The surface this binder covers is a mixed one: the first strand of the target, the helix that follows it, and a second strand with the loops at either end. Greasy and aromatic side chains sit there among both acidic and basic ones. The target is a bacterial hypoxanthine phosphoribosyltransferase, an enzyme that recycles purine bases, and the binder is a nanobody. Everything said here about structure or binding is a model's prediction; none of it has been measured in a laboratory.

Target sequence: MEILFTQEAIQARVAELGREINQAYRSQDLTVVGILNGCFMFMGDLCKQFDASIQVDFARLSSYGNSDCPDEVKLLNDLRLDIRDRHVLIVDDILDTGQSLSKYREHLLTMGPRSVKLCTMIDKTARRQSAIEPDFYGFRIDDGFIVGYGLDFAERYRTLPAIYVLDPSETRAA
Starting nanobody: QVQLQESGGGLVQAGGSLRLSCAASGSVSSIEQMGWYRQAPGKQREFVAISFDEINVYAGSVKGRFTISRDNAKNTVYLQMNSLEPEDTAVYYCNVQIRGRNYWGQGTQVTVSA

Predicted starting complex, target first:
Amino acid sequence: MEILFTQEAIQARVAELGREINQAYRSQDLTVVGILNGCFMFMGDLCKQFDASIQVDFARLSSYGNSDCPDEVKLLNDLRLDIRDRHVLIVDDILDTGQSLSKYREHLLTMGPRSVKLCTMIDKTARRQSAIEPDFYGFRIDDGFIVGYGLDFAERYRTLPAIYVLDPSETRAA
Amino acid sequence: QVQLQESGGGLVQAGGSLRLSCAASGSVSSIEQMGWYRQAPGKQREFVAISFDEINVYAGSVKGRFTISRDNAKNTVYLQMNSLEPEDTAVYYCNVQIRGRNYWGQGTQVTVSA
């Protein structure tokens, strides 16, 4: 596998992005919702710049990986915090097709928040199947099978501090 | 294929300035980002600066001293290096990212004498 974004590039970008987001929401009631498991490294680093008053919650989603209903998202847990009349920022590792995150954003909008925006570490544009765009993003790429910094392949590579591209042969062998 | 042509390296005294340039040619219609990395003898290649979507990101060690810029019409990236220190001595590599892949130049030597 080949390195795509070094640890230093990631950390520099994430710190800058976190300050920009914090500035955008300063003095506002913000809840950050991380999409597990992929968000965990990115969200931890991103939120270091945020005001102590922000709230943090998490969601686990499923796209019905068994193909029973590919257009639906399955919520594996409810939010623990009330998002009514709060600004909400969804934080995930990657925006790829956009189908799950688009549906999840629509779901959150039914819960009475003041706004719902999206932040992803990676905006991967080639396979987008929805009109959704990230309101904030770390890096943008056209295509590639990437792992590390929360991104996994078969639950491997998730804890790598850098982002790598796997060769097609490496994805087929798994 | 993608070809990268770096220029602008050389020898400079501490406190001096250099401007690096790198032109990308070939199959370059979808450049996602352009940037600069460096490698000192016996060290690993390290991030210096990258530019994408009007966003510039710098390594902490060069922020405020180095400025990255791009000419998208020429597929060319520049690195203006000011207030150079001996610790900036390295081979500087141009980097271009296309379709999730990194392409590298052959490198240009920058040497900063005390």
């Amino acid at each position: 596998m080949e390195i795509l974004f070094t640890q230093e590039a990631i950390q520099a970008r994430v710190a800058e992005l976190g300050r920009e987001i914090n500035q955008a929401y300063r003095s506002q009631d913000l809840t950050v919702v991380g999409i597990l498991n992929g968000c965990f490294m990115f969200m931890g680093d991103l939120c270091k710049q945020f005001d102590a008053s922000i709230q943090v919650d998490f969601a686990r989603l499923s796209s019905y990986g068994n193909s029973d209903c590919p257009d639906e998202v399955k919520l594996l847990n409810d939010l623990r915090l009330d998002i009514r009349d709060r600004h909400v920022l969804i934080v995930d590792d990657i925006l790829d097709t956009g189908q799950s995150l688009s549906k999840y954003r629509e779901h959150l909008l039914t819960m009475g928040p003041r706004s719902v925006k999206l932040c992803t570490m990676i905006d991967k544009t080639a396979r987008r199947q929805s009109a959704i765009e990230p309101d904030f993003y770390g890096f943008r790429i056209d295509d590639g099978f990437i792992v590390g910094y929360g991104l996994d392949f078969a639950e491997r590579y998730r804890t790598l501090p850098a982002i790598y591209v796997l060769d097609p042969s490496e994805t087929r062998a798994a | 294929q993608v070809q990268l042509q770096e220029s602008g390296g050389g020898l400079v005294q501490a406190g001096g300035s250099l401007r690096l340039s790198c032109a990308a040619s070939g199959s370059v219609s979808s450049i996602e980002q352009m940037g600069w990395y460096r490698q000192a003898p016996g060290k690993q290649r390290e991030f210096v600066a990258i530019s994408f979507d009007e966003i510039n990101v710098y390594a902490g060690s060069v922020k405020g001293r180095f400025t990255i810029s791009r000419d998208n019409a020429k597929n060319t990236v520049y690195l203006q290096m000011n207030s150079l220190e001996p610790e900036d001595t390295a081979v500087y590599y141009c980097n271009v990212q296309i379709r999730g892949r990194n392409y590298w130049g052959q490198g240009t030597q920058v040497t900063v004498s005390a």

Residues are numbered sequentially along each chain, not by an antibody scheme. On the target, the first strand supplies Glu2 to Thr6, the helix supplies Glu8, Ala9, Ala12, Arg13, Glu16, Arg19 and Glu20, and the second region runs from Tyr137 to Gly144, with Val165 nearby.

In the starting model, the binder's CDR2 does much of the work. Phe52 lies across target Tyr137, Gly138 and Phe139, Asp53 pairs with target Arg140 and hydrogen-bonds to Tyr137, and Ile55 and Val57 cover Arg13. From CDR1, Glu32 reaches target Ile141 and Asp142. In CDR3, Gln97 rests on Leu4 and Phe5, Arg99 forms a salt bridge with Asp142, and Asn102 hydrogen-bonds to the backbone of Ile3. Framework residue Phe47 sits on Glu8 and Ala9.

Each design below changes the running best, which at first is this starting nanobody. A replacement is carried forward only if the design is predicted to bind better.

Problem: How is predicted binding affected by Asp53→Trp/Asn102→Lys?

Solution: Negatively, and by a wide margin in the prediction, so the running best stands. Asp53 gives up a salt bridge with target Arg140 and a hydrogen bond to Tyr137; Asn102 gives up its hydrogen bond to the backbone of Ile3. The model finds no placement it trusts for the new side chains. Tryptophan cannot replace the negative charge facing Arg140, which probably hurts, but the two replacements cannot be separated here.

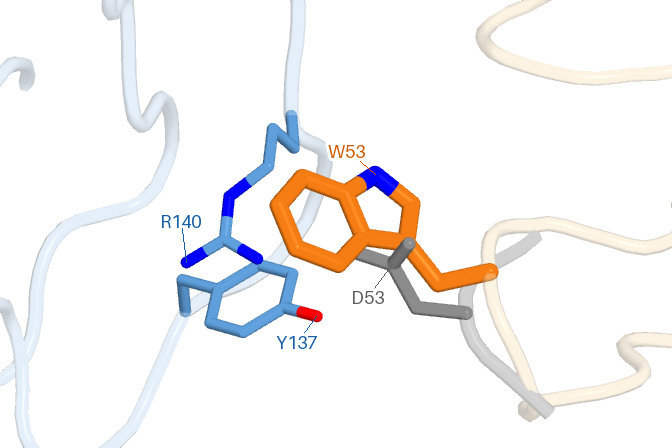
Asp53→Trp, with the old side chain in gray, the new one in orange and target residues Tyr137 and Arg140 in blue, the variant laid onto the earlier design's pose. These views use one predicted model apiece and draw its polar contacts as dashes; the text goes by what most predictions agree on, which may be fewer bonds.

Problem: Is the Glu32→Gln/Phe52→Trp design predicted to be the better binder?

Solution: No, it is predicted to be far worse, and neither replacement is kept. Glu32 touches target Ile141 and Asp142 and hydrogen-bonds to the backbone of Asp142, while Phe52 covers Tyr137, Gly138 and Phe139. The variant's pose is too uncertain to show what replaces these contacts. Tryptophan is aromatic like phenylalanine but larger, so it may not fit the same space; the glutamine could also contribute.

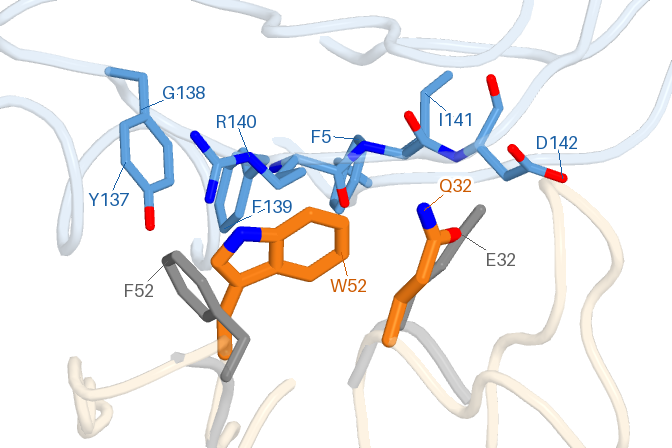
Glu32→Gln and Phe52→Trp near target residues Phe5, Tyr137, Gly138, Phe139, Arg140, Ile141 and Asp142, laid onto the earlier design's pose.

Problem: Explain whether Glu32→Asp/Gln33→Leu gains or loses affinity for the target compared with the running best.

Solution: It loses affinity, with a large predicted drop, and the running best is unchanged. Aspartate keeps the negative charge of Glu32 but is shorter, so it may not reach Ile141 and Asp142 as well. Gln33 has only slight contact with target Phe5 and Phe139 to begin with. The model is unsure of the new pose, and the pair leaves open which replacement matters more.

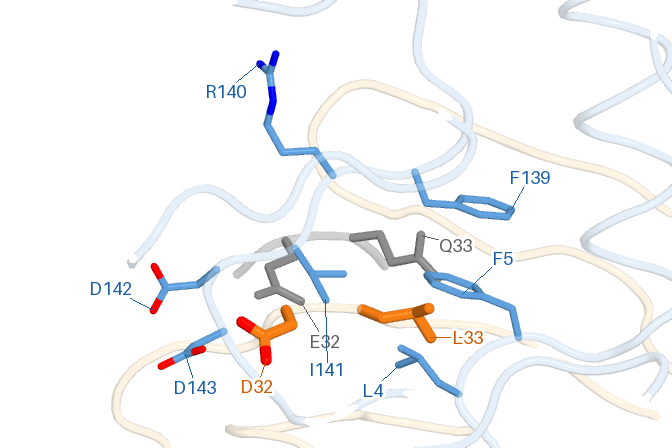
Glu32→Asp and Gln33→Leu beside target residues Leu4, Phe5, Phe139, Arg140, Ile141, Asp142 and Asp143.

Problem: Pick the right word for the predicted binding of Tyr58→Phe/Arg101→Glu: stronger or weaker?

Solution: Weaker, and by a large predicted margin; both replacements are dropped. Yet Tyr58 only grazes target Ala12, and Arg101 has no lasting contact with the target. The first replacement removes a hydroxyl and the second reverses a charge, but the contacts do not explain so large a loss, and the variant has no reliable pose to consult.

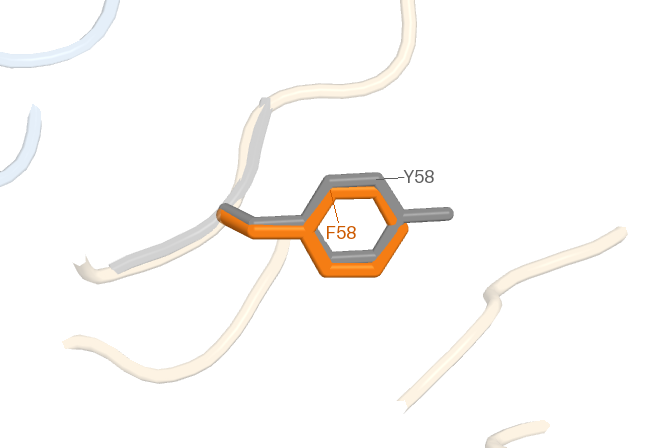
Tyr58→Phe, laid onto the earlier design's pose, with no target residue close enough to be drawn.

Problem: Evaluate how Ile55→Val affects this binder compared with the running best.

Solution: It probably underperforms the reference: the prediction is plainly worse, though not drastically so. Ile55 stays in the running best. Both side chains lie against target Arg13, so the partner does not change. Valine is slightly smaller, which suggests that it covers this spot less fully.

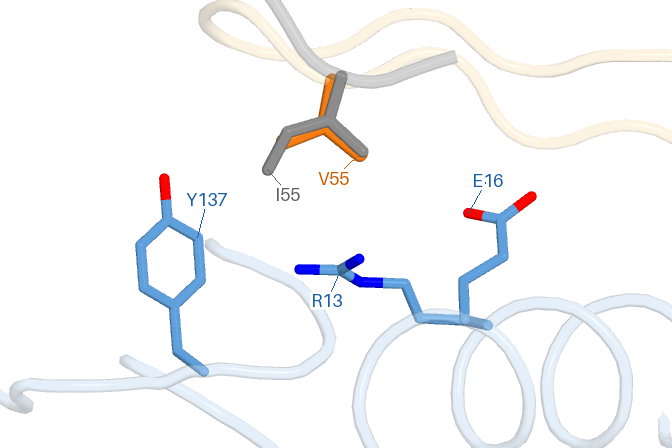
Ile55→Val near target residues Arg13, Glu16 and Tyr137.

Problem: How is predicted binding affected by Asn102→Leu?

Solution: Negatively, with a large predicted loss, so Asn102 remains. Its side chain hydrogen-bonds to the backbone of target Ile3. Leucine cannot do this and rests on Leu4 instead. Elsewhere, the binder's Gln33 settles on Phe5, while its Glu46 comes near Glu8, a like charge. The likely lesson is that greasy contact does not repay the lost hydrogen bond.

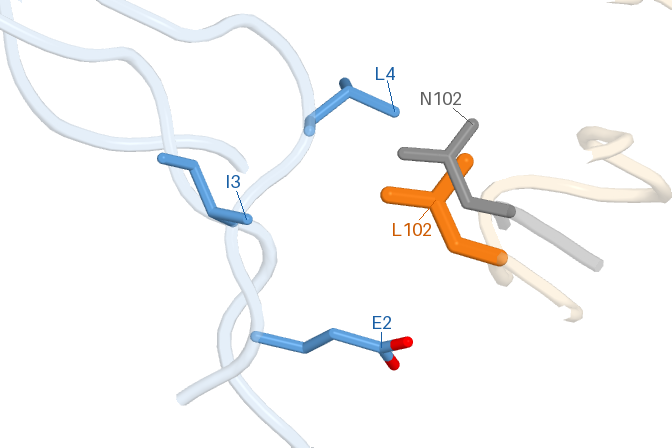
Asn102→Leu at the first strand, with target residues Glu2, Ile3 and Leu4.

Problem: Is the Glu32→Asn design predicted to be the better binder?

Solution: No, it is predicted to be comparable, so the running best keeps Glu32. Asparagine still touches target Ile141 but loses the contact with Asp142 and the hydrogen bond to its backbone. In compensation, the binder's Lys63 forms a salt bridge with Glu16, and Asn102 now touches Glu2. Removing a negative charge close to Asp142 may also help to balance the account.

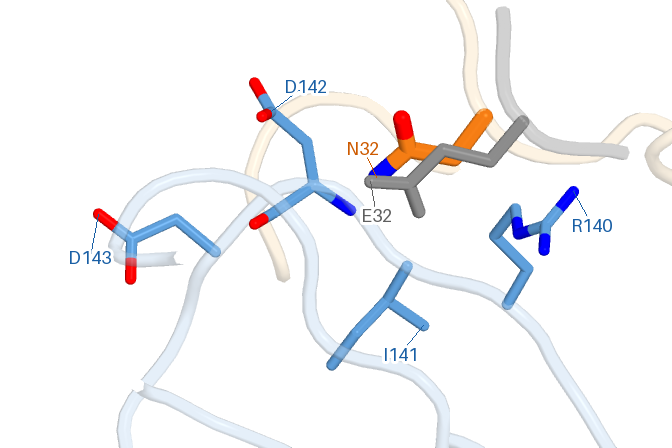
Glu32→Asn with target residues Arg140, Ile141, Asp142 and Asp143.

Problem: Explain whether Asp53→Pro gains or loses affinity for the target compared with the running best.

Solution: It loses affinity, and the predicted loss is large; Asp53 stays. This replacement stands alone, so the effect belongs to position 53. Aspartate bonds to target Tyr137 and pairs with the positive Arg140. Proline's side chain has neither charge nor polarity to offer them, which probably accounts for much of the drop. The model no longer gives a dependable pose.

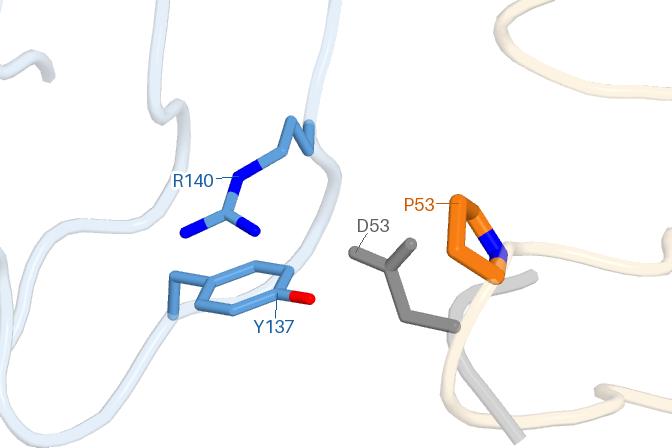
Asp53→Pro facing target residues Tyr137 and Arg140.

Problem: Pick the right word for the predicted binding of Gln33→Leu/Asp53→Leu: stronger or weaker?

Solution: Weaker, again by a large predicted margin, and the running best is untouched. Gln33 makes only light contact with target Phe5 and Phe139, whereas Asp53 holds the salt bridge with Arg140 and the hydrogen bond to Tyr137. Leucine at 53 brings no charge to meet Arg140, a probable cause of trouble. What leucine does at 33 stays hidden, since the pose is uncertain.

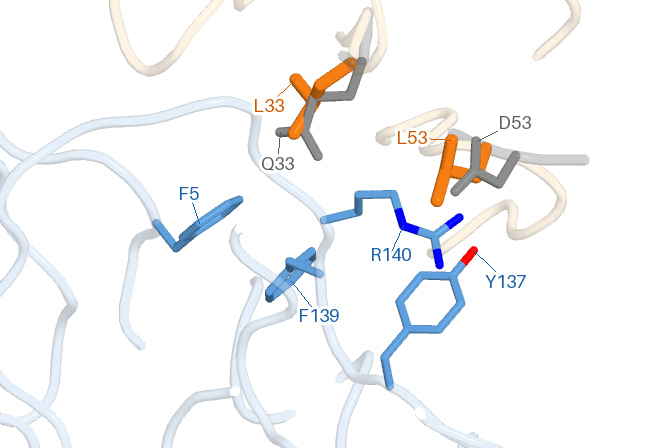
Gln33→Leu and Asp53→Leu near target residues Phe5, Tyr137, Phe139 and Arg140, laid onto the earlier design's pose.

Problem: Evaluate how Gly100→Ala affects this binder compared with the running best.

Solution: It probably outperforms the reference, with a plain predicted improvement, and Ala100 joins the running best. Gly100, in CDR3, only brushes target Leu4, Asp143 and Val165. Alanine sits more firmly against Leu4. Its added methyl group is small and greasy, which suits a leucine neighbor and probably explains the gain.

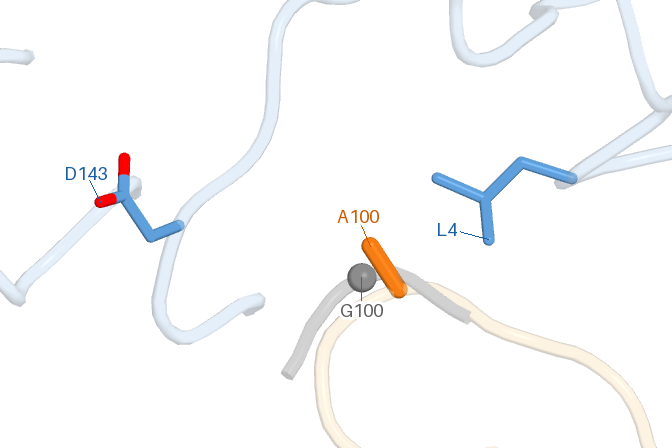
Gly100→Ala beside target residues Leu4 and Asp143.

Problem: How is predicted binding affected by Asn102→Tyr, now with Ala100 in place?

Solution: Negatively, and the predicted loss is large; Asn102 is retained. In the running best its side chain hydrogen-bonds to the backbone of both Ile3 and Leu4 on the target. Tyrosine is also polar, but it is much bulkier, and it probably cannot take the small asparagine's place. No trustworthy pose emerges for it.

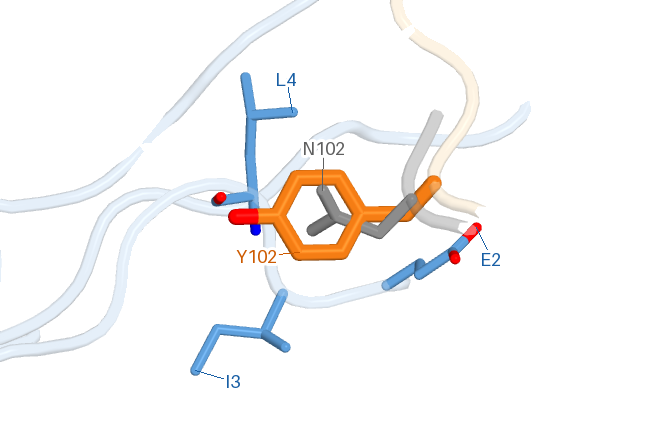
Asn102→Tyr, laid onto the earlier design's pose, with target residues Glu2, Ile3 and Leu4.

Problem: Is the Phe52→Ala design predicted to be the better binder?

Solution: No, it is predicted to be far worse, and Phe52 stays. As a single replacement, it puts the loss on this position. Phe52 spreads over target Arg13, Tyr137, Gly138 and Phe139. Alanine has no ring and much less surface to cover them, the likely reason that the model loses confidence in the pose.

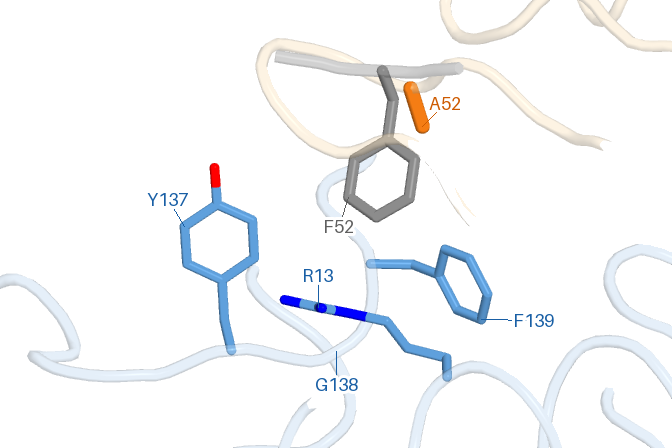
Phe52→Ala near target residues Arg13, Tyr137, Gly138 and Phe139.

Problem: Explain whether Ile55→Tyr/Val57→Ile gains or loses affinity for the target compared with the running best.

Solution: It gains affinity, a plain predicted improvement, and both replacements are carried forward beside Ala100. Tyr55 touches the same target residues as Ile55 did, Arg13 and Tyr137. Ile57 keeps Arg13, leaves Ala12 and reaches Phe139. There is a cost: the binder's Ile50 loses Phe139 and its Phe52 loses Tyr137. The two larger side chains probably offer more surface overall, but the pair does not show how the gain is shared.

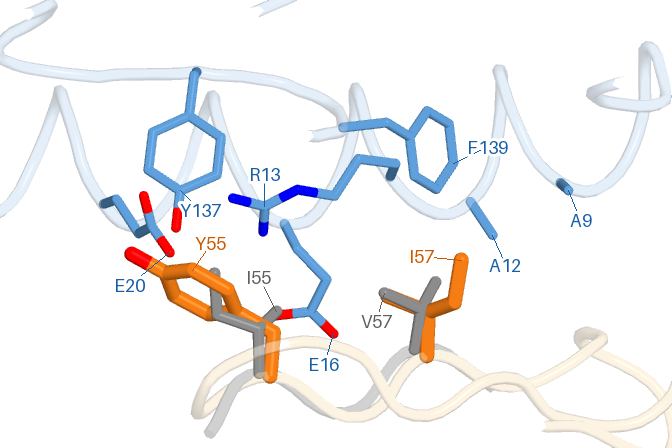
Ile55→Tyr and Val57→Ile with target residues Ala9, Ala12, Arg13, Glu16, Glu20, Tyr137 and Phe139.

Problem: Pick the right word for the predicted binding of Phe52→Pro/Tyr55→Ile: stronger or weaker?

Solution: Weaker, by a large predicted margin, so Phe52 and Tyr55 both remain. Phe52 covers target Arg13, Gly138 and Phe139, while Tyr55 covers Arg13 and Tyr137. The design removes both aromatic rings, and the new pose is unclear. Losing the ring at 52 probably matters, as it seems to with alanine there, but the share due to 55 is unknown.

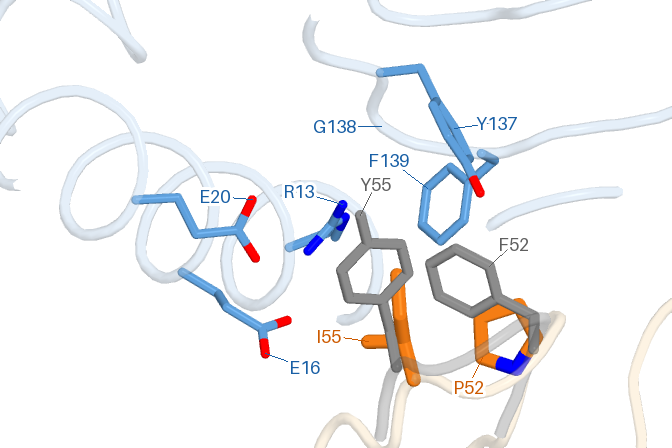
Phe52→Pro and Tyr55→Ile near target residues Arg13, Glu16, Glu20, Tyr137, Gly138 and Phe139.

Problem: Evaluate how Tyr55→Leu/Gln97→Ser affects this binder compared with the running best.

Solution: It probably underperforms the reference by a large margin, and neither replacement is kept. Tyr55 lies on target Arg13 and Tyr137; Gln97 lies on Leu4 and Phe5. Both new side chains are smaller, so contact may be lost at two separate places. The model cannot settle the variant's pose, and the blame cannot be divided.

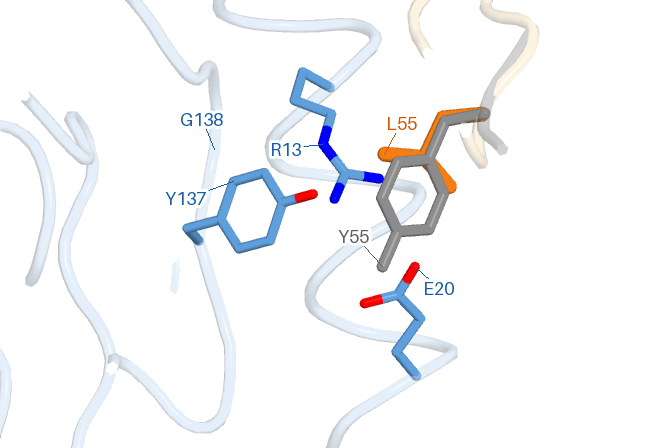
Tyr55→Leu, laid onto the earlier design's pose, with target residues Arg13, Glu20, Tyr137 and Gly138.

Problem: How is predicted binding affected by Arg99→Lys?

Solution: It isn't, really: the prediction is about equal, and the running best keeps Arg99. By this stage Arg99 is only loosely in touch with target Asp142 and Asp143, and Lys99 is just as loosely near Asp143. Both side chains are positive, which suits an acidic neighborhood and probably explains the small difference.

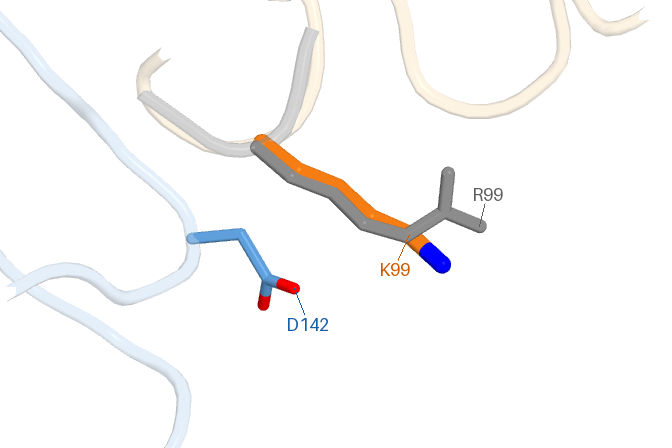
Arg99→Lys near target residue Asp142.

Problem: Is the Arg99→Tyr design predicted to be the better binder?

Solution: No, it is predicted to be worse, a plain loss, and Arg99 stays. Tyrosine actually makes firmer contact with target Asp142 than arginine does. But it carries no positive charge, and the binder's Glu32 now sits near Asp142, like charge beside like. Losing the positive charge next to these acids is the probable reason.

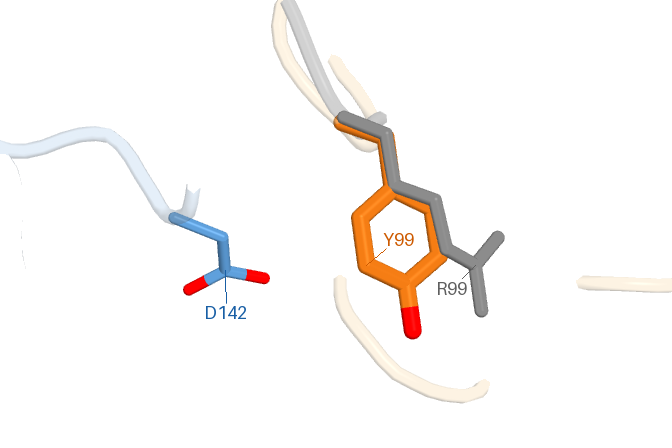
Arg99→Tyr near target residue Asp142.

The overall best is therefore the running best with Ile55→Tyr/Val57→Ile/Gly100→Ala, predicted to bind far better than the starting nanobody.

Final nanobody: QVQLQESGGGLVQAGGSLRLSCAASGSVSSIEQMGWYRQAPGKQREFVAISFDEYNIYAGSVKGRFTISRDNAKNTVYLQMNSLEPEDTAVYYCNVQIRARNYWGQGTQVTVSA

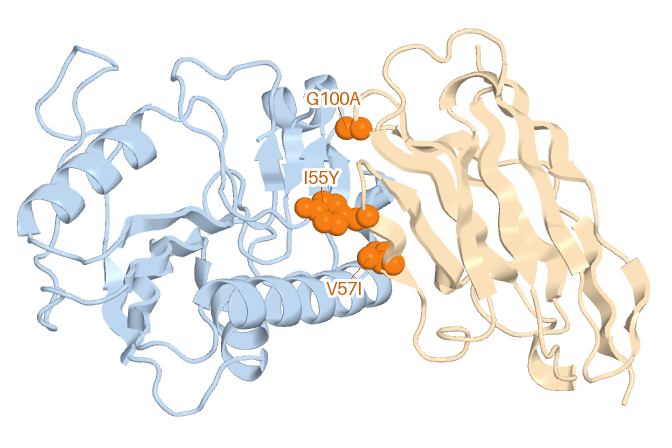
The whole final complex, with the target in pale blue, the binder in pale orange and the side chains that differ from the start as orange spheres.

What does this target want from a binder? At 52, the predictions favor phenylalanine over target Arg13, Gly138 and Phe139. Alanine alone is costly, and proline and tryptophan also fail, though each in company. At 53 they favor a negative side chain for Arg140 that can also bond to Tyr137; proline alone is costly. At 102 they favor the small, polar asparagine, which reaches the backbone of Ile3 and Leu4, over leucine or tyrosine.

Around Arg13, fuller side chains seem to pay: valine at 55 is worse than isoleucine, while tyrosine at 55 with isoleucine at 57 is better, as a pair. At 100, a small greasy alanine suits Leu4. At 99, a positive charge near Asp142 and Asp143 is favored, whether from arginine or lysine.

Other positions are less settled. Glu32 can become asparagine at little predicted cost, but glutamine and aspartate were only seen alongside other replacements. The same doubt covers Gln33, Tyr58, Gln97 and Arg101. The binder's Lys63 still sits near the target's Arg19, a like charge that remains untested. Above all, the predictions advise against trimming the ring at 52, removing the charge at 53 or trading away the asparagine at 102.